Editing a Two-Helix Minibinder Against an Hpt Domain

The target is an Hpt domain-containing protein from Sulfuricurvum sp. Hpt domains relay phosphate groups in bacterial signaling through a conserved histidine. The binder is a 63-residue minibinder. Every structure and every binding outcome described here is a computational prediction, not a laboratory measurement.

Target sequence: MMDNTLYIEGIDIKSALGRVAGNEKLLRKLLGRFVETQTDAITRIKTAIALNDLETAIRESHTIKGLAGNFGANTLFHNAETLEFLLREPMRDHLDEVLLTLEIEFKQIMKKITVSLAITEVSPQTNLQ
Starting binder sequence: MDEDELDLIELIIMLIKSIYEKMKEAAKDDDGDEGSDDTKQDIEFLIDFLKFVIDFLIDELNQ

Modelled complex:
Amino acid sequence: MMDNTLYIEGIDIKSALGRVAGNEKLLRKLLGRFVETQTDAITRIKTAIALNDLETAIRESHTIKGLAGNFGANTLFHNAETLEFLLREPMRDHLDEVLLTLEIEFKQIMKKITVSLAITEVSPQTNLQ
Amino acid sequence: MDEDELDLIELIIMLIKSIYEKMKEAAKDDDGDEGSDDTKQDIEFLIDFLKFVIDFLIDELNQ
């Protein structure tokens, strides 16, 4: 497979490729697993907050932050970092706004990854002329 | 063991080496300034990714 046109808006693909020593096939598998394992992450965070289970909400936010940083999803990283910080604060001012911002970015990134992986999985013999 | 599992193992080895090198550099530069927070964040970054890759390998091996 020589489809080397992996591009995902909002992801620094060059940085992500650096993490896997240029192995694009592996990067595609890791991105696919991120989508597969994190699809319900925002729902889990919201549920944890509603149950006042802040330990779980913080842990899930930290996981998103860490993975986003390694995949070069810089806006998602900053949104998750903001939520993680806010959850550790006693007042948690603007929590609904921060959650909404994170959810919007998360859904967009997940969709963009999914679409890009589906398109770039086509055969190298595909006629797109 | 297929080629995908070997790729995951190779990545795991690379990540562990990267973490080790960053921890070594942190040990040389432990003057107690705020720079250790940046180094700690970089190490946590790599550890978070390492956990993710290990979990992926485990799932592949249990299939």

The target site is mostly helical. One part, R19 to T37, offers the greasy residues V20, L26, L30 and F34 among the basic residues R19, K25, K29 and R33. The other, H62 to F77, brings H62, K65, G66, L67, N70 and F71. In the starting model, binder helix 1 lies along V20, L26 and the nearby lysines. Binder helix 2 reaches H62, G66, N70 and F71 and ends near R33, where the binder's D59 forms a salt bridge. Each variant below is compared with the template, the best design so far.

1. The first replacement is L8->F, on binder helix 1. Adding it to the binder should make binding weaker, so the template stays as it is. L8 rests against the target's L26, and F8 still does. The contacts therefore don't account for the predicted loss, though the bulkier ring may fit less comfortably there.

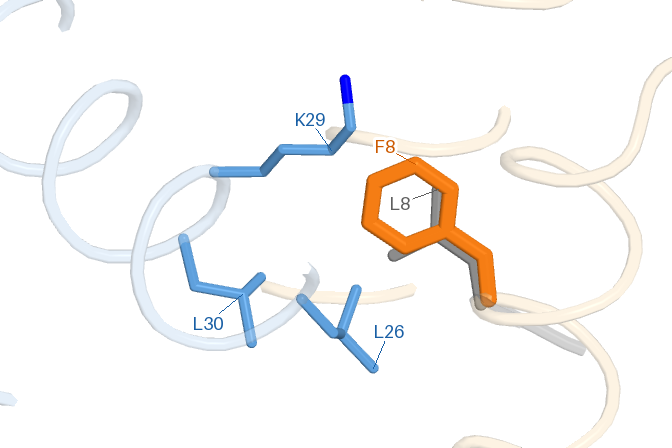
Close-up of L8->F, with the old side chain in gray, the new one in orange and target residues L26, K29 and L30 in blue. Here and below, any dashes link polar atoms that lie close in one sampled model; only those that persist from model to model count as bonds in the text.

2. The next variant carries D48->H + F49->Y, neighbors on binder helix 2. In simulations of the complex, it binds about as favorably as the template, which is kept. D48 hydrogen-bonds to the target's H62 and sits against G66; H48 keeps both contacts. F49 lies on N70 and F71, and Y49 keeps these while also reaching R19 and L30. Tyrosine is still aromatic, which probably helps it stand in for phenylalanine.

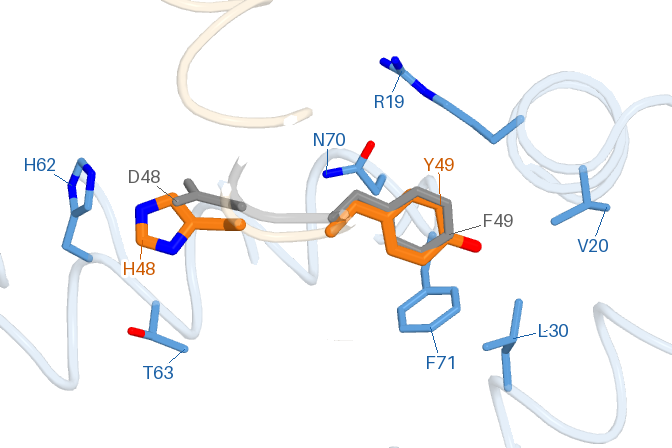
Close-up of F49->Y and D48->H, with target residues R19, V20, L30, H62, T63, N70 and F71.

3. Here the edits are E3->L + E44->T, one on each binder helix. Carrying them, the binder is predicted to form an interaction that roughly matches the template's, and neither edit is kept. E3 only grazes the target's K25, and L3 loses even that. E44 and T44 both sit at the margin of H62. Elsewhere, the binder's F45 gains contact with K65. With so little contact at either edited position, a small effect is unsurprising.

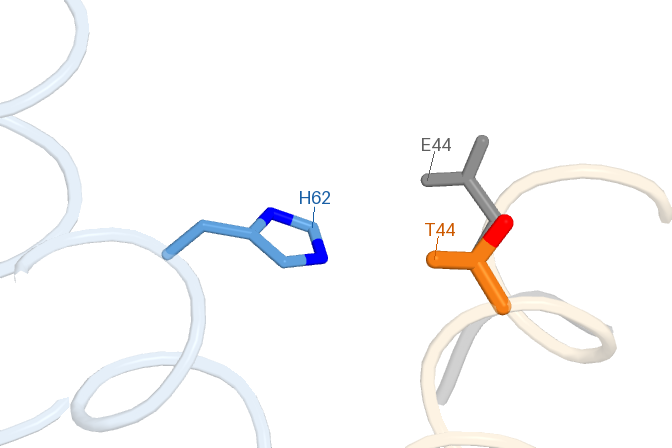
Close-up of E44->T, with target residue H62.

4. This variant has a single replacement, F49->D, in the middle of binder helix 2. A quick computational pass suggests that it hurts binding badly, and the template stands. F49 covers the target's N70 and F71. D49 hydrogen-bonds to N70 and still touches it, but contact with F71 is gone. A small, charged side chain is likely a poor substitute for an aromatic ring beside F71.

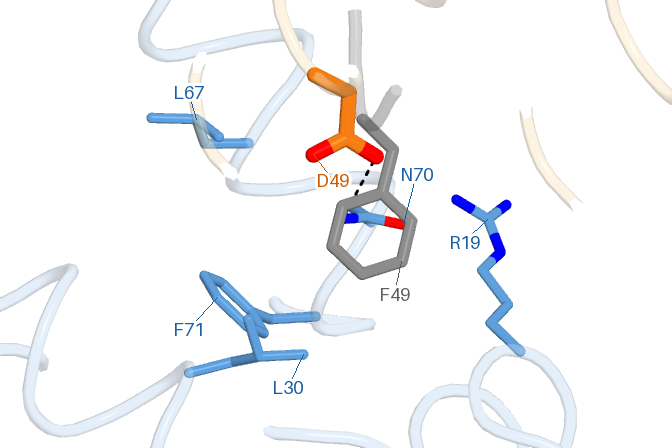
Close-up of F49->D, with target residues R19, L30, L67, N70 and F71.

5. The pair D4->N + E44->W touches both binder helices. Adding it should make almost no difference to predicted binding, so it is not carried forward. D4 forms salt bridges with the target's K25 and K29. N4, which has no charge, keeps only a hydrogen bond and contact with K29. The binder's E3 now forms a salt bridge with K25, which may offset part of that loss. L8 loses its contact with L26, and W44 finds no lasting partner.

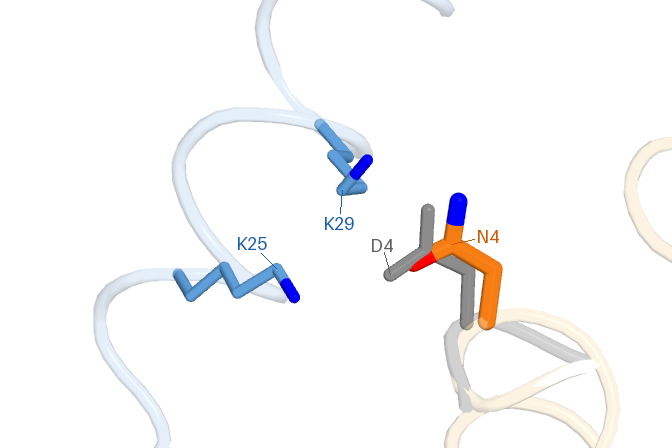
Close-up of D4->N, with target residues K25 and K29.

6. M14->L is a replacement on binder helix 1. In simulations with the target, the variant binds about as favorably as the template, which remains in place. M14 rests on the target's V20, whereas L14 makes only marginal contact with R19 and A21. The binder's D4 also loses its salt bridge with K25. One greasy side chain replaces another, which may be why the predicted cost is negligible.

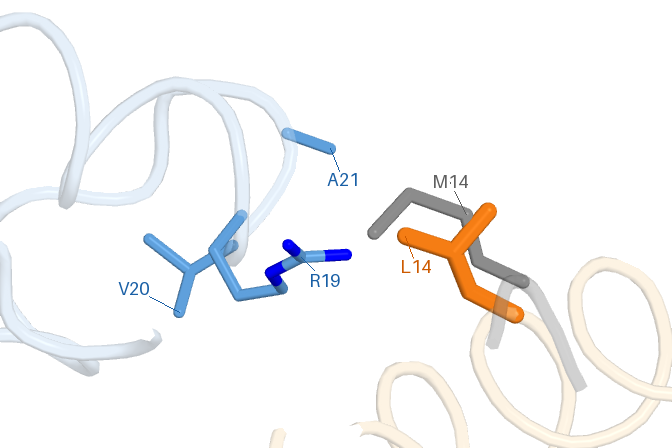
Close-up of M14->L, with target residues R19, V20 and A21.

7. F45->D changes a residue near the start of binder helix 2. Carrying it, the binder is predicted to form a stronger interaction than the template does, and this variant becomes the new template. F45 lies against the target's G69, N70 and F77. D45 gives up that greasy contact and sits on G66, while the backbone hydrogen bond from position 45 to N70 survives. The contacts alone don't explain the gain, but a negative charge near K65 may be favorable.

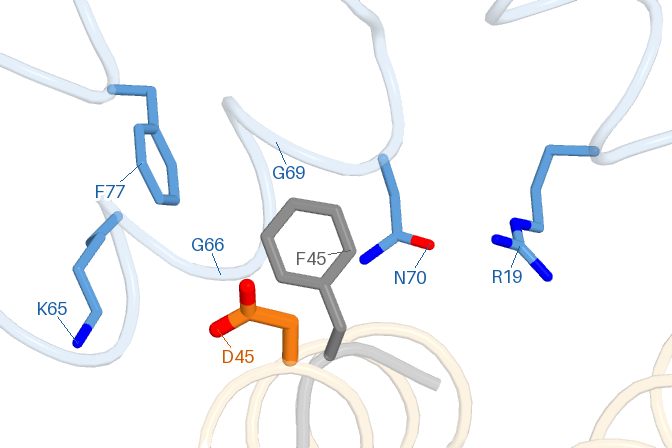
Close-up of F45->D, with target residues R19, K65, G66, G69, N70 and F77.

8. Two tyrosines arrive together in L11->Y + D59->Y, one on each binder helix. A quick pass suggests that the pair hurts binding, and the template is unchanged. Y11 keeps L11's contacts with the target's V20 and L26 and adds L30. Y59 still touches R33 but cannot form D59's salt bridge. The binder's L8 loses L26, and both L46 and F49 lose R19, though F49 gains L67. The missing charge at 59 may contribute, but the two edits cannot be separated.

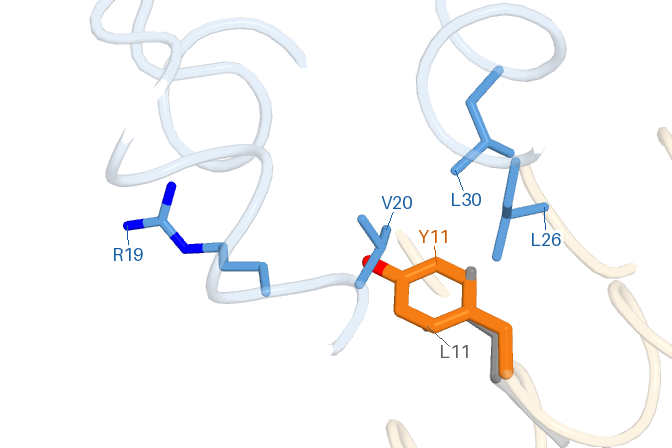
Close-up of L11->Y, with target residues R19, V20, L26 and L30.

9. Q41->S + D48->V are both on binder helix 2. Adding them should make binding tighter, according to the prediction, and both are carried into the new template. S41 keeps the hydrogen bond that Q41 makes to the target's K65. D48 hydrogen-bonds to H62; V48 gives that up and settles against T63, G66 and L67. The binder's D45 also gains a salt bridge with K65. Valine's greasy surface probably suits L67, but the gain belongs to the pair.

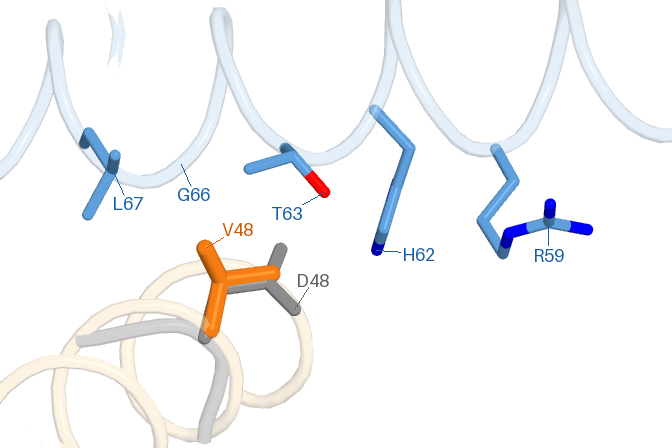
Close-up of D48->V, with target residues R59, H62, T63, G66 and L67.

10. D29->Y falls in the loop between the binder's helices. In simulations of the complex, this variant binds about as favorably as the template, which is retained. Neither D29 nor Y29 makes lasting contact with the target, so the edit probably has little to act on.

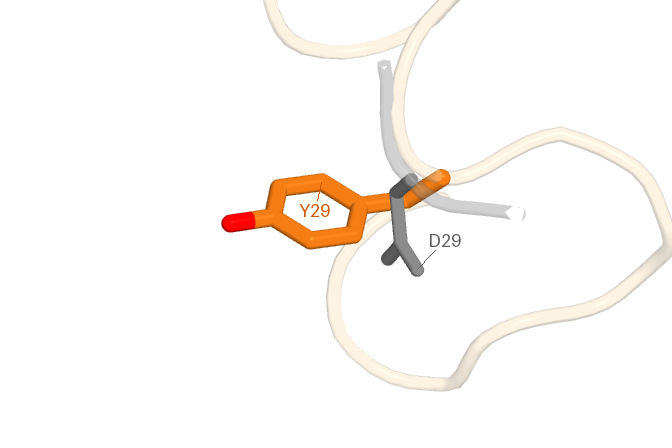
Close-up of D29->Y, with no target residue close enough to be drawn.

11. E10->A + S18->A trims two side chains on binder helix 1. With both in place, the binder is predicted to form an interaction that roughly matches the template's, and neither is adopted. Position 10 has no stable target contact before or after. S18 and A18 both brush R19 only lightly, so losing the serine's polar group seems to matter little.

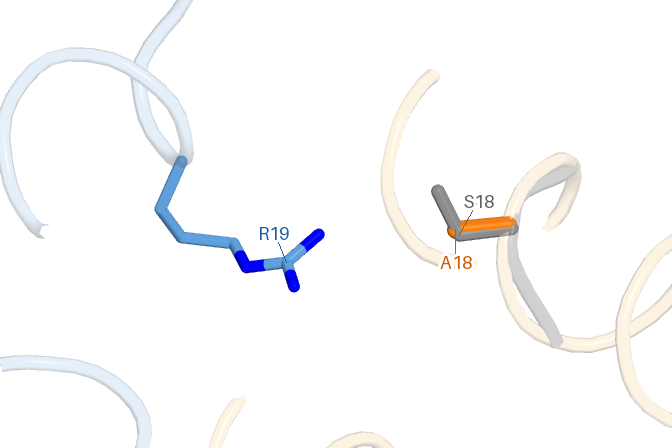
Close-up of S18->A, with target residue R19.

12. The replacements M1->L + L61->M lie near the two ends of the binder chain. A quick pass suggests that they are close to binding-neutral, and the template stays. None of the four side chains involved reaches the target steadily. Each swap also trades one greasy residue for another, which fits the small predicted effect.

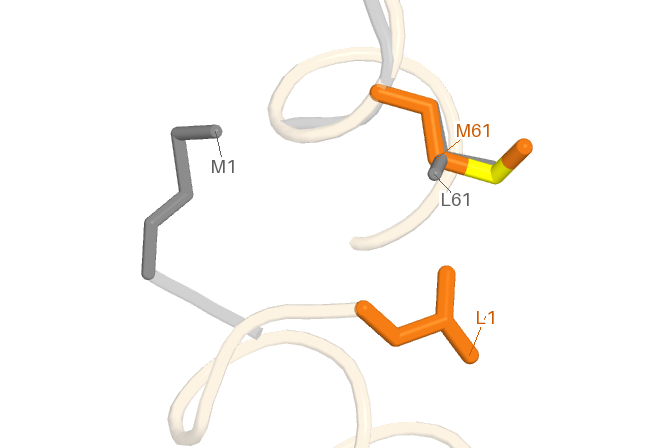
Close-up of M1->L and L61->M, with the old binder laid onto the new pose and no target residue close enough to be drawn.

13. M23->E + D37->N changes charge at two binder positions, one on each helix. Adding the pair should make essentially no difference to predicted binding, and the template is kept. Both positions are away from the target before and after. The binder's D7 gains a salt bridge with K25, yet the prediction shows no clear benefit from it.

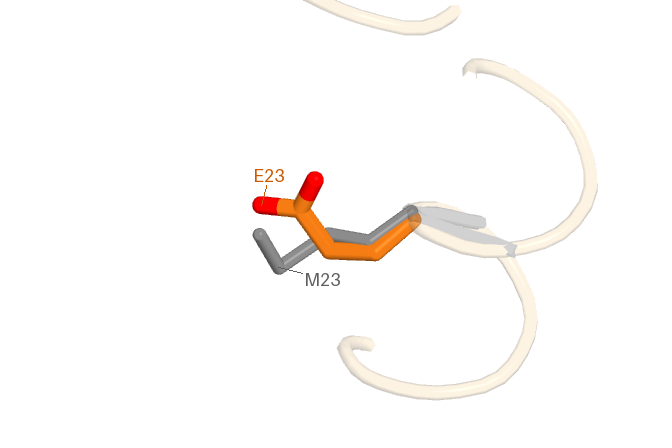
Close-up of M23->E, with no target residue close enough to be drawn.

14. E3->Q removes a negative charge near the start of binder helix 1. In simulations, the variant binds about as favorably as the template, so the edit is not taken up. Neither E3 nor Q3 holds a lasting contact with the target. M14, also on the binder, loses its contact with V20, without a clear predicted penalty.

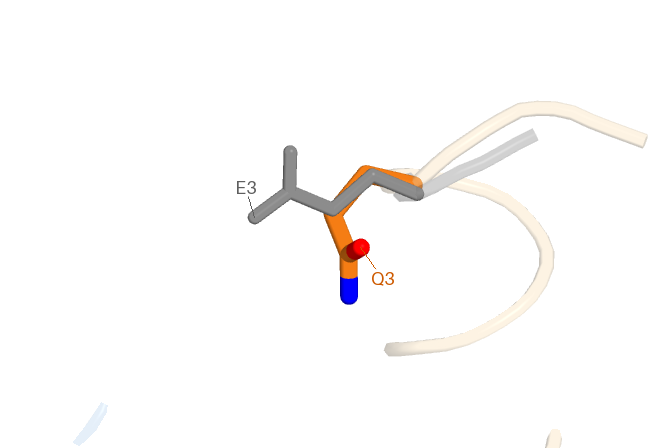
Close-up of E3->Q, with no target residue close enough to be drawn.

15. F49->G + F56->W edits two aromatic positions on binder helix 2. Carrying both, the binder is predicted to form a weaker interaction than the template does, and the template holds. F49 covers the target's R19, N70 and F71, while G49 only skims L67 and N70. W56 keeps F56's contacts with K29, L30 and R33. D45 loses its salt bridge with K65 and F52 loses F71, although L11 gains L30 and L15 gains R19. The missing side chain at 49 is a plausible cause, but the pair doesn't prove it.

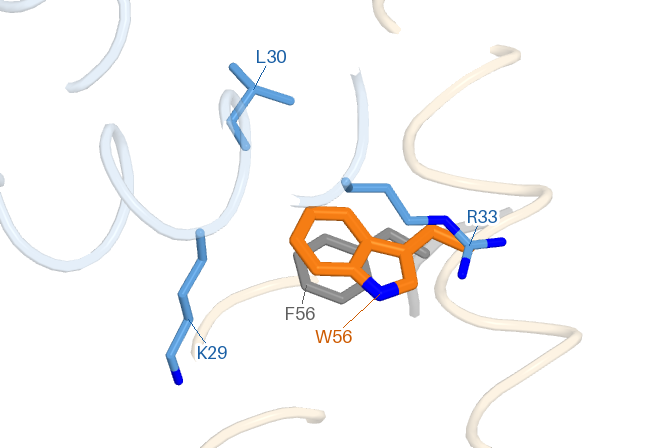
Close-up of F56->W, with target residues K29, L30 and R33.

16. E3->Q + M14->L combines two replacements on binder helix 1. A quick pass suggests that the pair is roughly binding-neutral, and the template remains. Position 3 stays clear of the target. M14 sits on V20 and A21, while L14 has only slight contact with R19 and A21. Both side chains at 14 are greasy, which may be why the swap matters little.

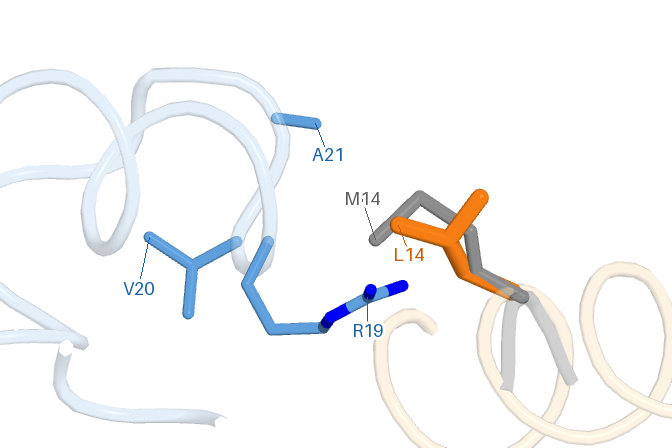
Close-up of M14->L, with target residues R19, V20 and A21.

17. M1->L + D30->P places one edit at the start of the binder and one in its loop. Adding them should leave predicted binding about where it was, and neither is kept. Neither position meets the target in either version. The binder's D7 gains a salt bridge with K25, again without a clear predicted benefit.

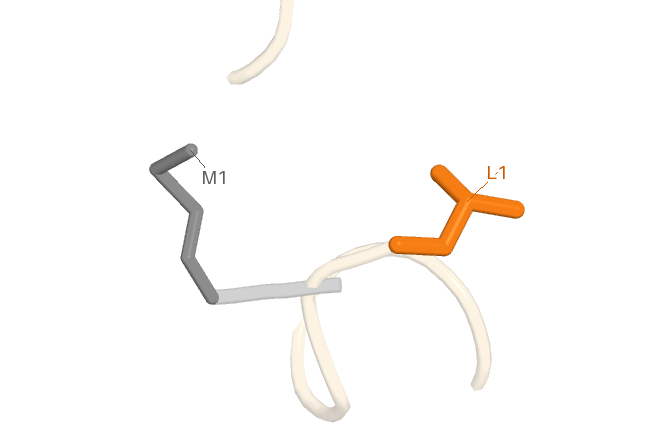
Close-up of M1->L, with the old binder laid onto the new pose and no target residue close enough to be drawn.

The best design overall is the variant from trial 9. It carries F45->D, Q41->S and D48->V, and it is predicted to bind far better than the starting binder.

Final binder sequence: MDEDELDLIELIIMLIKSIYEKMKEAAKDDDGDEGSDDTKSDIEDLIVFLKFVIDFLIDELNQ

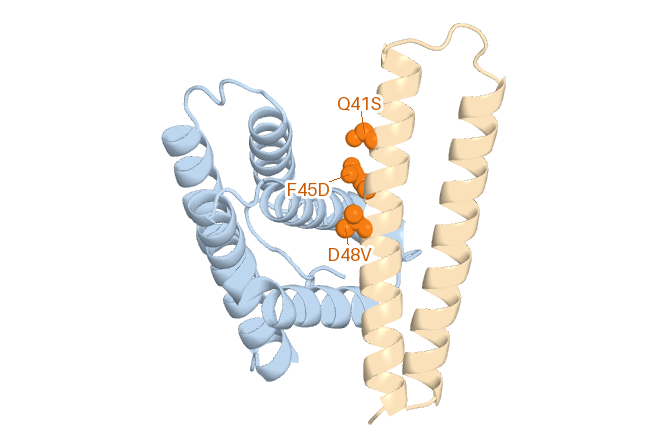
The whole final complex, with the target in pale blue, the binder in pale orange and the side chains that differ from the start as orange spheres.

What this target wants from a binder

The predictions favor a greasy, partly aromatic face on helix 2, flanked by acids that meet the target's basic residues. Position 49 is the clearest case. It calls for an aromatic side chain over N70 and F71: aspartate is predicted to be far worse, glycine is worse in a pair, and tyrosine is tolerated in a pair. F52 and F56 cover the area around L30 and R33, but F52 was never varied, and tryptophan at 56 was tried only alongside the glycine at 49.

At position 45, aspartate is favored over phenylalanine, and in the final model it forms a salt bridge with K65. Valine at 48 and serine at 41 are favored together, so their separate shares are unknown. D59 pairs with R33 and looks worth keeping, though its replacement was tested only with L11->Y.

On helix 1, leucine is preferred to phenylalanine at position 8, beside L26. Position 14 accepts methionine or leucine. D4 faces K25 and K29, but asparagine was tolerated there in a pair, so the acid may not be essential.

The predictions advise against putting an acid at 49 or a larger ring at 8. They also suggest expecting little from edits at positions that don't touch the target, such as 1, 23, 29, 30, 37 and 61.